We start with a nanobody modelled against perlustrin, a protein from the abalone Haliotis laevigata.

Here is the target: LSCASCENAACPAIGLPCKPSEYVYTPCGCCPQCPLELGQPCGSFTQRCQFDLWCLRRKGNKIEAYKYVPWHLDFKGVCARVDV

And here is the starting design: QVQLVESGGGLVQAGGSLRLSCAASGRTSGINAYGWYRQAPGKQRELVAAILADGSTVYGDFVKGRFTISRGNAKNTVYLQMNSLSVEDTAVYYCAAFRPSGDVLIISPRPNADYWGQGTQVTVSS

Folding the sequences together gives this model.
Amino acid sequence: LSCASCENAACPAIGLPCKPSEYVYTPCGCCPQCPLELGQPCGSFTQRCQFDLWCLRRKGNKIEAYKYVPWHLDFKGVCARVDV
Amino acid sequence: QVQLVESGGGLVQAGGSLRLSCAASGRTSGINAYGWYRQAPGKQRELVAAILADGSTVYGDFVKGRFTISRGNAKNTVYLQMNSLSVEDTAVYYCAAFRPSGDVLIISPRPNADYWGQGTQVTVSS
Repeated sequence: LSCASCENAACPAIGLPCKPSEYVYTPCGCCPQCPLELGQPCGSFTQRCQFDLWCLRRKGNKIEAYKYVPWHLDFKGVCARVDV
Repeated sequence: QVQLVESGGGLVQAGGSLRLSCAASGRTSGINAYGWYRQAPGKQRELVAAILADGSTVYGDFVKGRFTISRGNAKNTVYLQMNSLSVEDTAVYYCAAFRPSGDVLIISPRPNADYWGQGTQVTVSS
């Protein structure tokens, strides 16, 4: 349940295709990643979707969408637009 | 804050059709979905249909393709086209609106909407 400290984390030297202002992290992650794009799989162990996208799951007649998926859930969805 | 007004209910023979309308007014910014729920006497309110801002929809299992939810040309109007009605569809139909709270939006068969209309009666006679 506890995250390790990031003080000594080593991140890959590869440049990211998104702007530094867009960088996001996986739960307990120490290295930046780009946000997930519309239609990409998302869930409890991925970084968040792009700004204005939510991680959405349709199961039966229930819709659930999270901007920040709680890490305790076994949640898997797809990045989707739910705004007006 | 938000008012939902239903119309279009009434008495219809089995096999017939009705179109329900819902007009939303007030502070409608931030509403991400609209839906219809229904409640028959002595039963729990249950989801009929919902439509998200991107046009995607969800229907209750009992609908089985008979009903269609849609949005009007005005963004704050929602319709429910009900075809092939049976006596089991007799209920009060409520318009519902969902405003995300923080980082979560949930639309479910259990009534969890943020705003409700007063309801319109639909009665299907055999």

All structures and mutational effects come from computation, and none from experiment. Residues are numbered sequentially along each chain, without an antibody numbering scheme.

The nanobody lays CDR3 alongside a target strand. Its Asp103, Leu105 and Ile107 pair, backbone to backbone, with the target's Lys67, Ala65 and Ile63, while its Pro100 and Val104 rest on the target's Trp54 and Tyr66. From CDR2, Leu52 and Val58 close around target Ile63, and Ser56 hydrogen bonds to target Arg58. The target's C-terminal tail, Val82 to Val84, meets the binder's Asn32 and Ala53.

We compare each variant with the parent sequence, meaning the best design up to that point.

## Variant 1: the far end of CDR3

P109D/N112D is predicted to be neutral. In the parent sequence, binder Pro109 lies against target Asn61, and binder Asn112 has no lasting partner. Neither new aspartate can be placed reliably, so we cannot say how the added charge is accommodated. We keep the starting design.

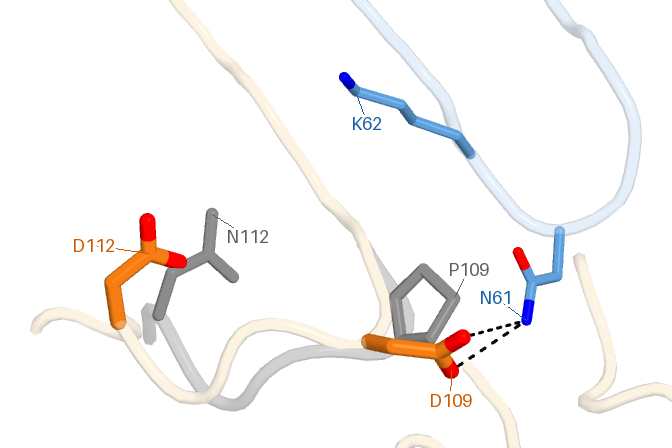
P109D/N112D beside target Asn61 and Lys62, with old side chains in gray, new ones in orange and target residues in blue. These views use one predicted model apiece and draw its polar contacts as dashes; only those that persist from model to model count as bonds in the text.

## Variant 2: position 56 in CDR2

The prediction for S56I is beneficial. Serine's hydrogen bond to target Arg58 goes, and isoleucine settles against target Leu56. An exposed hydrogen bond competes with water, so covering a hydrophobic side chain is plausibly worth more here. S56I joins the parent sequence.

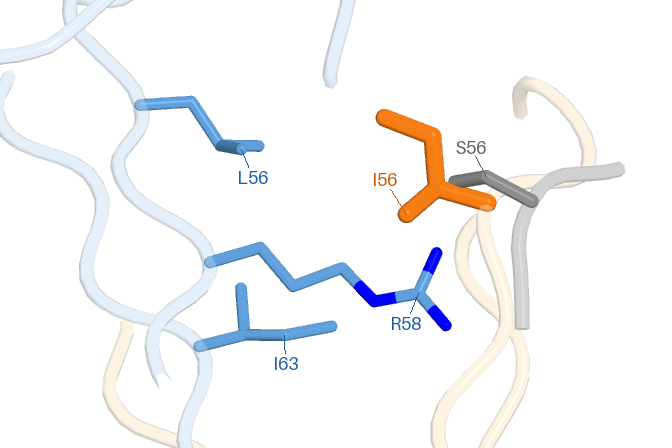
S56I with target Leu56, Arg58 and Ile63.

## Variant 3: an amide at position 53

A53N, also in CDR2, comes out as neutral and is set aside. Alanine rests on target Val84, whereas asparagine only grazes that residue and target Val82. Meanwhile binder Asp54 takes up contact with Val84, and binder Ile106 meets target Glu64, which may even things out.

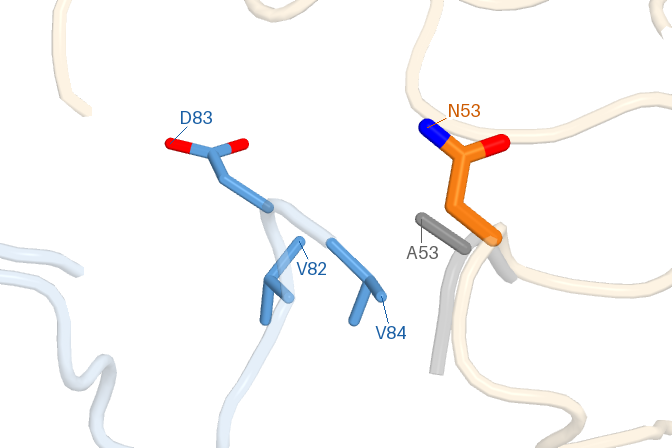
A53N beside target Val82, Asp83 and Val84.

## Variant 4: positions 53 and 108

A53N/S108T is predicted to be deleterious, and we drop it. Binder Asn53 now hydrogen bonds to the backbone of target Asp83, while binder Asn32 loses its bond to that residue. In CDR3, Thr108 contacts target Lys62 just as serine does. Since A53N alone is neutral, suspicion falls on the branched threonine or on the combination, though the contacts give no clear cause.

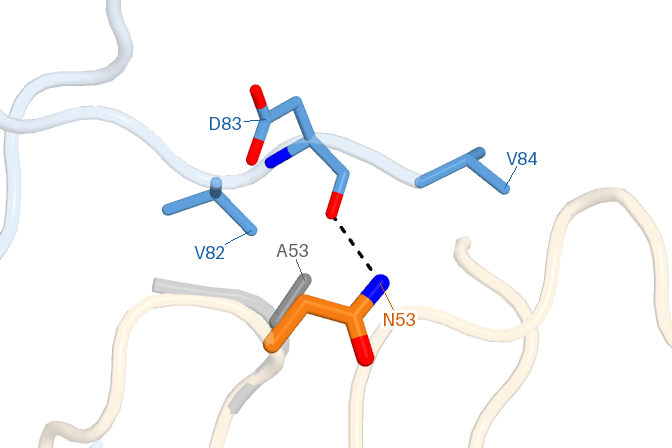
The A53N mutation of this pair, with target Val82, Asp83 and Val84.

## Variant 5: positions 57 and 59

For T57Y/Y59Q, the computed effect is beneficial. Binder position 57 keeps its backbone hydrogen bond to target Arg58. Where binder Tyr59 only brushes target Asn61, glutamine makes a backbone hydrogen bond to it. Binder Val58 also gains contact with target Arg58, although binder Asn32 lets go of target Asp83. This stretch of CDR2 may sit more snugly, but we cannot credit either mutation alone. Both carry forward.

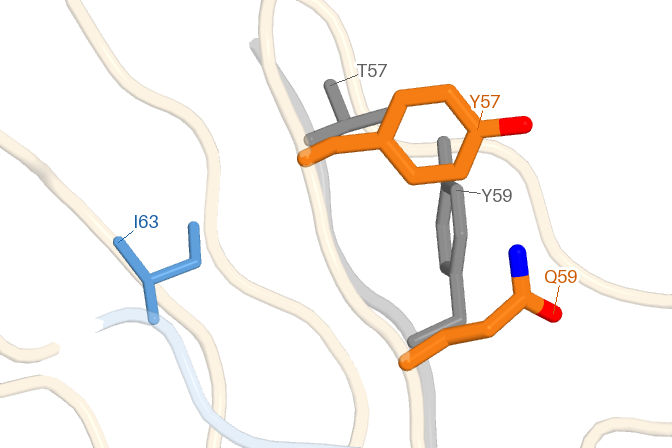
T57Y/Y59Q with target Ile63.

## Variant 6: positions 30 and 53

G30M/A53R is expected to make little difference, so the parent sequence stands. In CDR1, neither glycine nor methionine at position 30 holds a target contact. Binder Arg53 keeps alanine's contact with target Asp83 but loses target Val84. You might expect a salt bridge between arginine and aspartate, yet none appears.

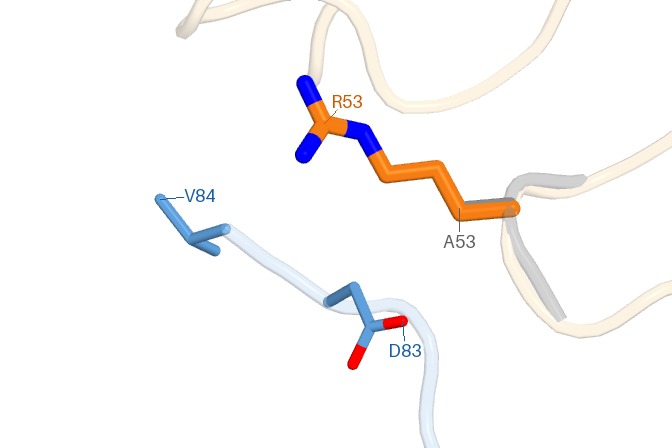
A53R beside target Asp83 and Val84.

## Variant 7: positions 52 and 104

Next is L52I/V104F, with a neutral prediction. At binder position 52, contact shifts from target Ile63 to target Val82. In CDR3, phenylalanine retains valine's contact with target Tyr66 and extends to target Glu64. Both sites seem to accept a different hydrophobic shape without profiting from it, and neither mutation is kept.

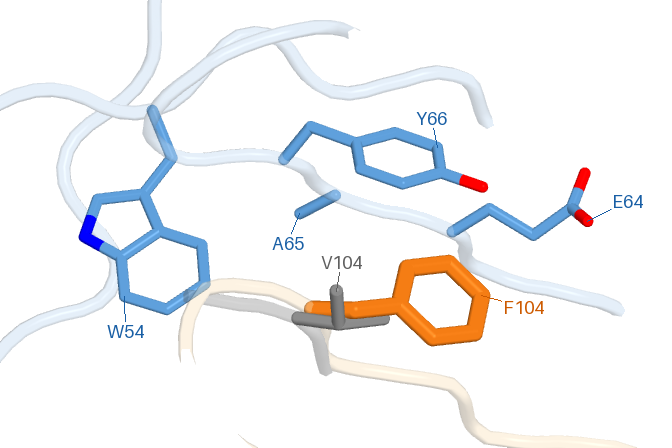
V104F with target Trp54, Glu64, Ala65 and Tyr66.

## Variant 8: positions 31 and 109

I31M/P109T is predicted to be neutral and is not retained. Binder Ile31 hardly reaches target Val84, while methionine pairs with it backbone to backbone. Threonine takes over proline's contact with target Asn61, but neighbouring binder Ser108 comes away from target Lys62. Gains in CDR1 may offset that loss in CDR3.

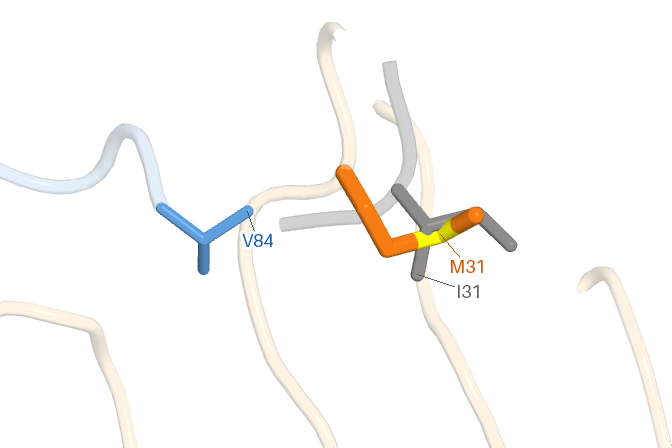
I31M beside target Val84.

## Variant 9: position 30 in CDR1

With G30W, the prediction is essentially unchanged. Glycine has no stable partner, and even tryptophan only skims target Val84. Binder Asn32 gains hydrogen bonds to target Asp83, while binder Ala53 loses target Val84. Position 30 appears too peripheral for bulk to help, so glycine stays.

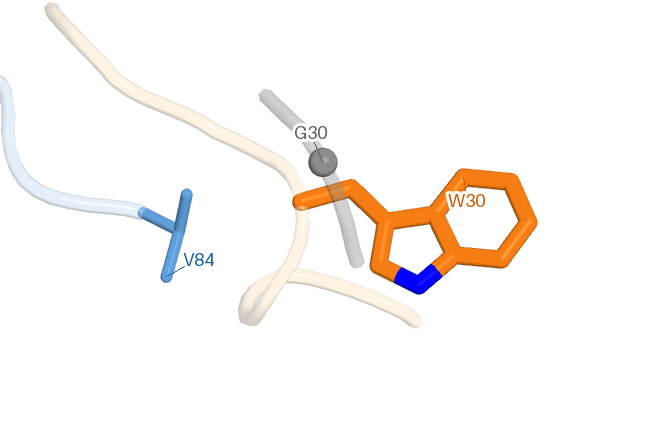
G30W beside target Val84.

## Variant 10: positions 58 and 59

V58S/Q59D is predicted to be strongly deleterious. Binder Val58 nestles among the target's Arg58, Asn61 and Ile63; serine gives up this packing and offers only a backbone hydrogen bond to that arginine. Binder Asp59 still bonds to target Asn61. Nearby, binder Ile56 leaves target Leu56, and binder Tyr57 loses its bond to target Arg58.

A new salt bridge from binder Asp54 to target Arg81 does not rescue the variant. Losing valine's nonpolar surface is a likely cause, though the aspartate may contribute. We discard both mutations.

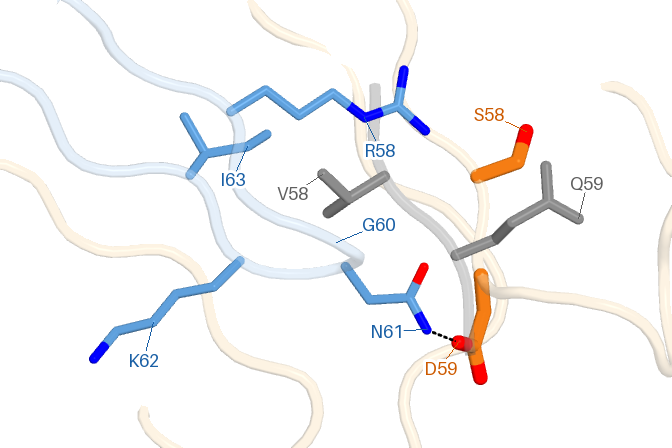
V58S/Q59D with target Arg58, Gly60, Asn61, Lys62 and Ile63.

## Variant 11: positions 54 and 57

D54S/Y57T has a beneficial predicted effect. Binder Asp54 scarcely meets target Arg81, whereas serine lies against target Arg81 and Val82 and hydrogen bonds to the backbone of each. Binder position 57 returns to threonine with its backbone bond to target Arg58 intact.

There are costs: binder Asn32 loses its bond to target Val82, and the binder's Ala53 and Ile56 leave the target's Val84 and Leu56. A small, uncharged residue probably lets CDR2 approach the tail's backbone, although the two mutations are not tested separately. This becomes the parent sequence.

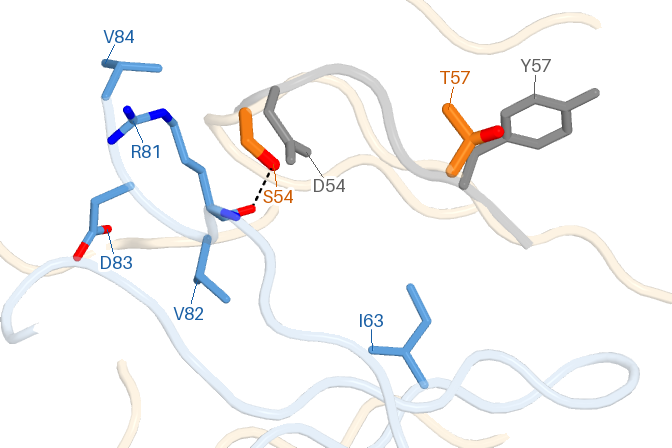
D54S/Y57T with target Ile63 and Arg81 through Val84.

## Variant 12: position 59

Q59T is computed to be neutral. In the current parent sequence, binder Gln59 makes only glancing contact with target Asn61, and threonine does the same. Binder Ser108 loses target Lys62 without an evident penalty. There seems little to choose between these polar side chains, and glutamine remains.

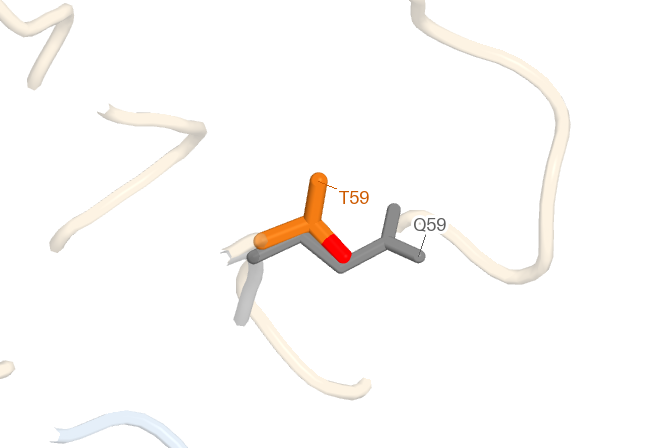
Q59T, with no target residue near enough to be drawn.

## Variant 13: positions 52 and 57

The prediction for L52R/T57Y is strongly deleterious, and we reject it. In the parent sequence, binder Leu52 spans target Ile63 and Val82, and binder Thr57 bonds through its backbone to target Arg58. The replacements have no dependable modelled position, so any explanation is tentative. Tyrosine at 57 is tolerated in an earlier parent sequence, which makes a charged arginine between hydrophobic target residues the likelier problem.

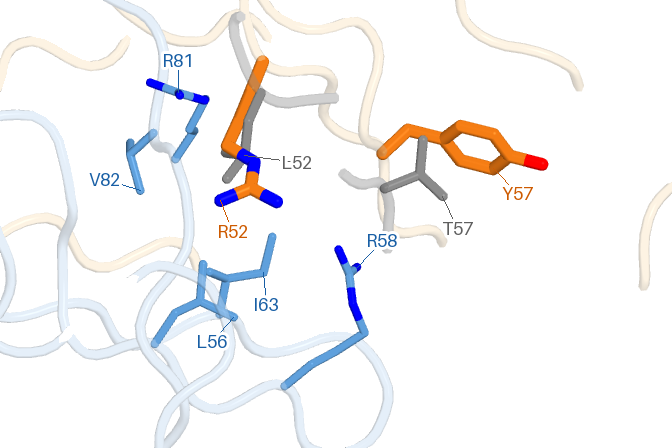
L52R/T57Y with target Leu56, Arg58, Ile63, Arg81 and Val82.

## Variant 14: a ring at position 54

S54Y is predicted to be deleterious. Tyrosine still touches target Arg81 but loses serine's hydrogen bonds to the backbone of target Arg81 and Val82. Binder Leu52 also parts from target Ile63. Some earlier contacts return, including binder Ile56 with target Leu56, without making up the difference. This single mutation supports the idea that the tail favors a small residue here, and we keep serine.

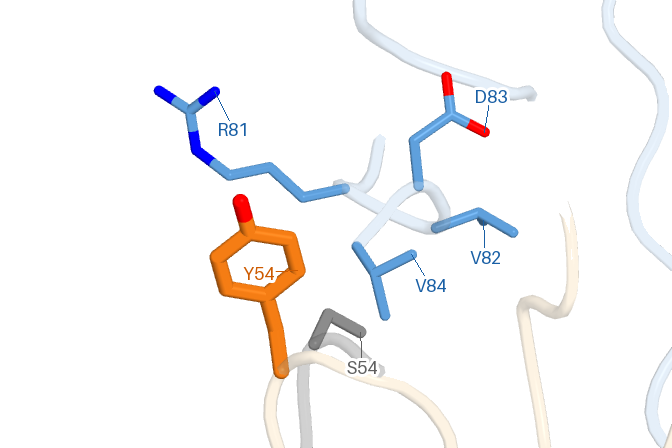
S54Y beside target Arg81, Val82, Asp83 and Val84.

## Variant 15: positions 53 and 106

A53L/I106T gives a neutral prediction. Like alanine, binder Leu53 pairs with the backbone of target Val82 and leans on target Asp83. At binder position 106, isoleucine and threonine both merely skirt target Lys62 through Glu64. The backbone bond survives and the CDR3 side chain is little used, which may explain the tolerance. The parent sequence is unchanged.

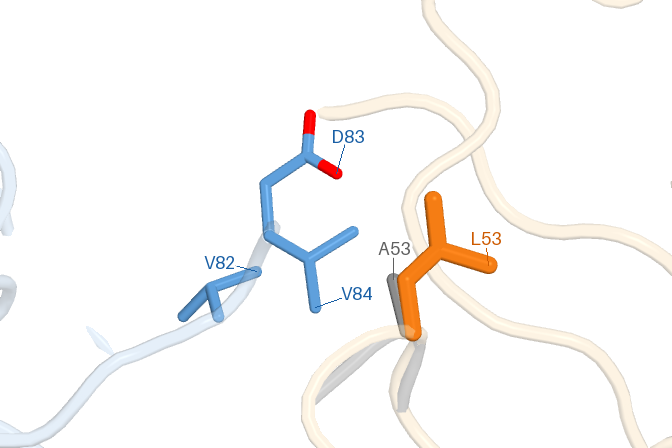
A53L beside target Val82, Asp83 and Val84.

## Variant 16: a ring at position 53

For A53Y, the expected effect is neutral. Tyrosine rests on target Val84, giving up alanine's backbone bond to target Val82 and its contact with target Asp83. Binder Leu52 also loses target Val82, while binder Gln59 regains its backbone bond to target Asn61. These exchanges may roughly balance, and alanine stays.

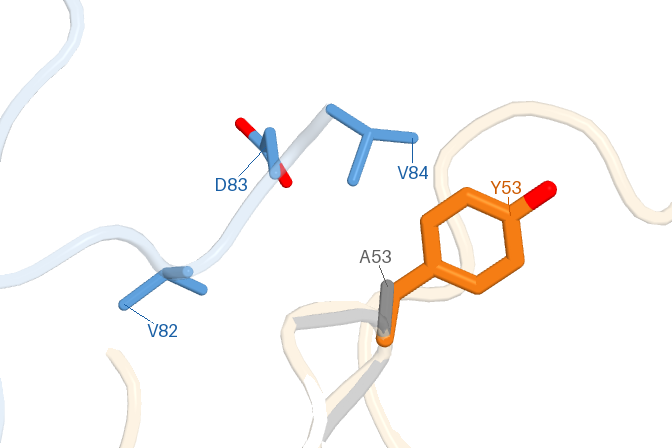
A53Y beside target Val82, Asp83 and Val84.

## Variant 17: positions 52 and 53

L52I/A53W is predicted to be neutral. Binder Ile52 preserves leucine's contacts with target Ile63 and Val82. Tryptophan loses alanine's backbone bond and only brushes the target's tail. Added contacts, such as binder Leu47 with target Asn61 and binder Ile56 with target Leu56, may compensate. Neither mutation is adopted.

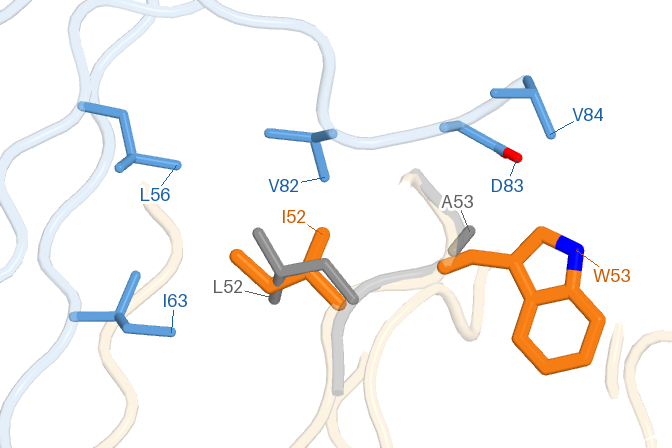
L52I/A53W with target Leu56, Ile63, Val82, Asp83 and Val84.

## What perlustrin asks of a binder

The best design overall is variant 11, which differs from the start by D54S/S56I/Y59Q. It is predicted to be far better than the starting design, with moderate confidence in the modelled interface.

Its sequence is: QVQLVESGGGLVQAGGSLRLSCAASGRTSGINAYGWYRQAPGKQRELVAAILASGITVQGDFVKGRFTISRGNAKNTVYLQMNSLSVEDTAVYYCAAFRPSGDVLIISPRPNADYWGQGTQVTVSS

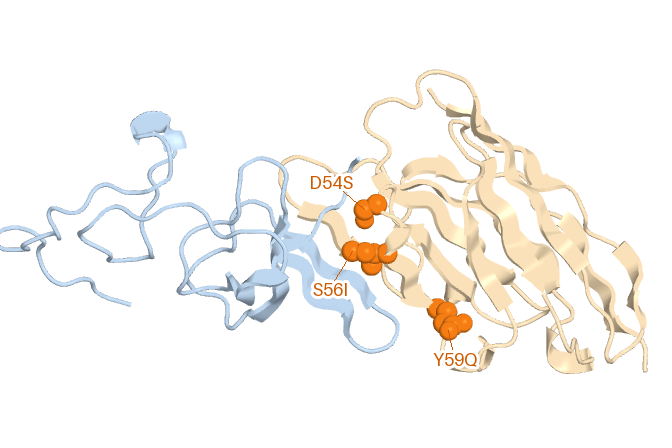
The whole final complex, with the target in pale blue, the binder in pale orange and the side chains that differ from the start as orange spheres.

So what do the predictions favor? They keep CDR3 paired along the target strand through the backbones of binder residues 103, 105 and 107, with the binder's Pro100 on target Trp54 and a hydrophobic residue at 104 on target Tyr66.

The gains come in CDR2. There the predictions favor leucine or isoleucine at 52, facing target Ile63 and Val82; isoleucine over serine at 56, near target Leu56 and Arg58; and valine at 58, against target Asn61 through Ile63. At binder position 54 they favor serine, small and able to hydrogen bond to the tail's backbone. Binder position 57 works through its backbone, and 59 accepts glutamine or threonine.

Extra bulk at binder positions 30 and 53 brings no predicted gain. The changes to avoid are tyrosine at 54, the pair A53N/S108T and, above all, L52R/T57Y and V58S/Q59D, both of which put a charged or polar side chain where CDR2 covers target Ile63.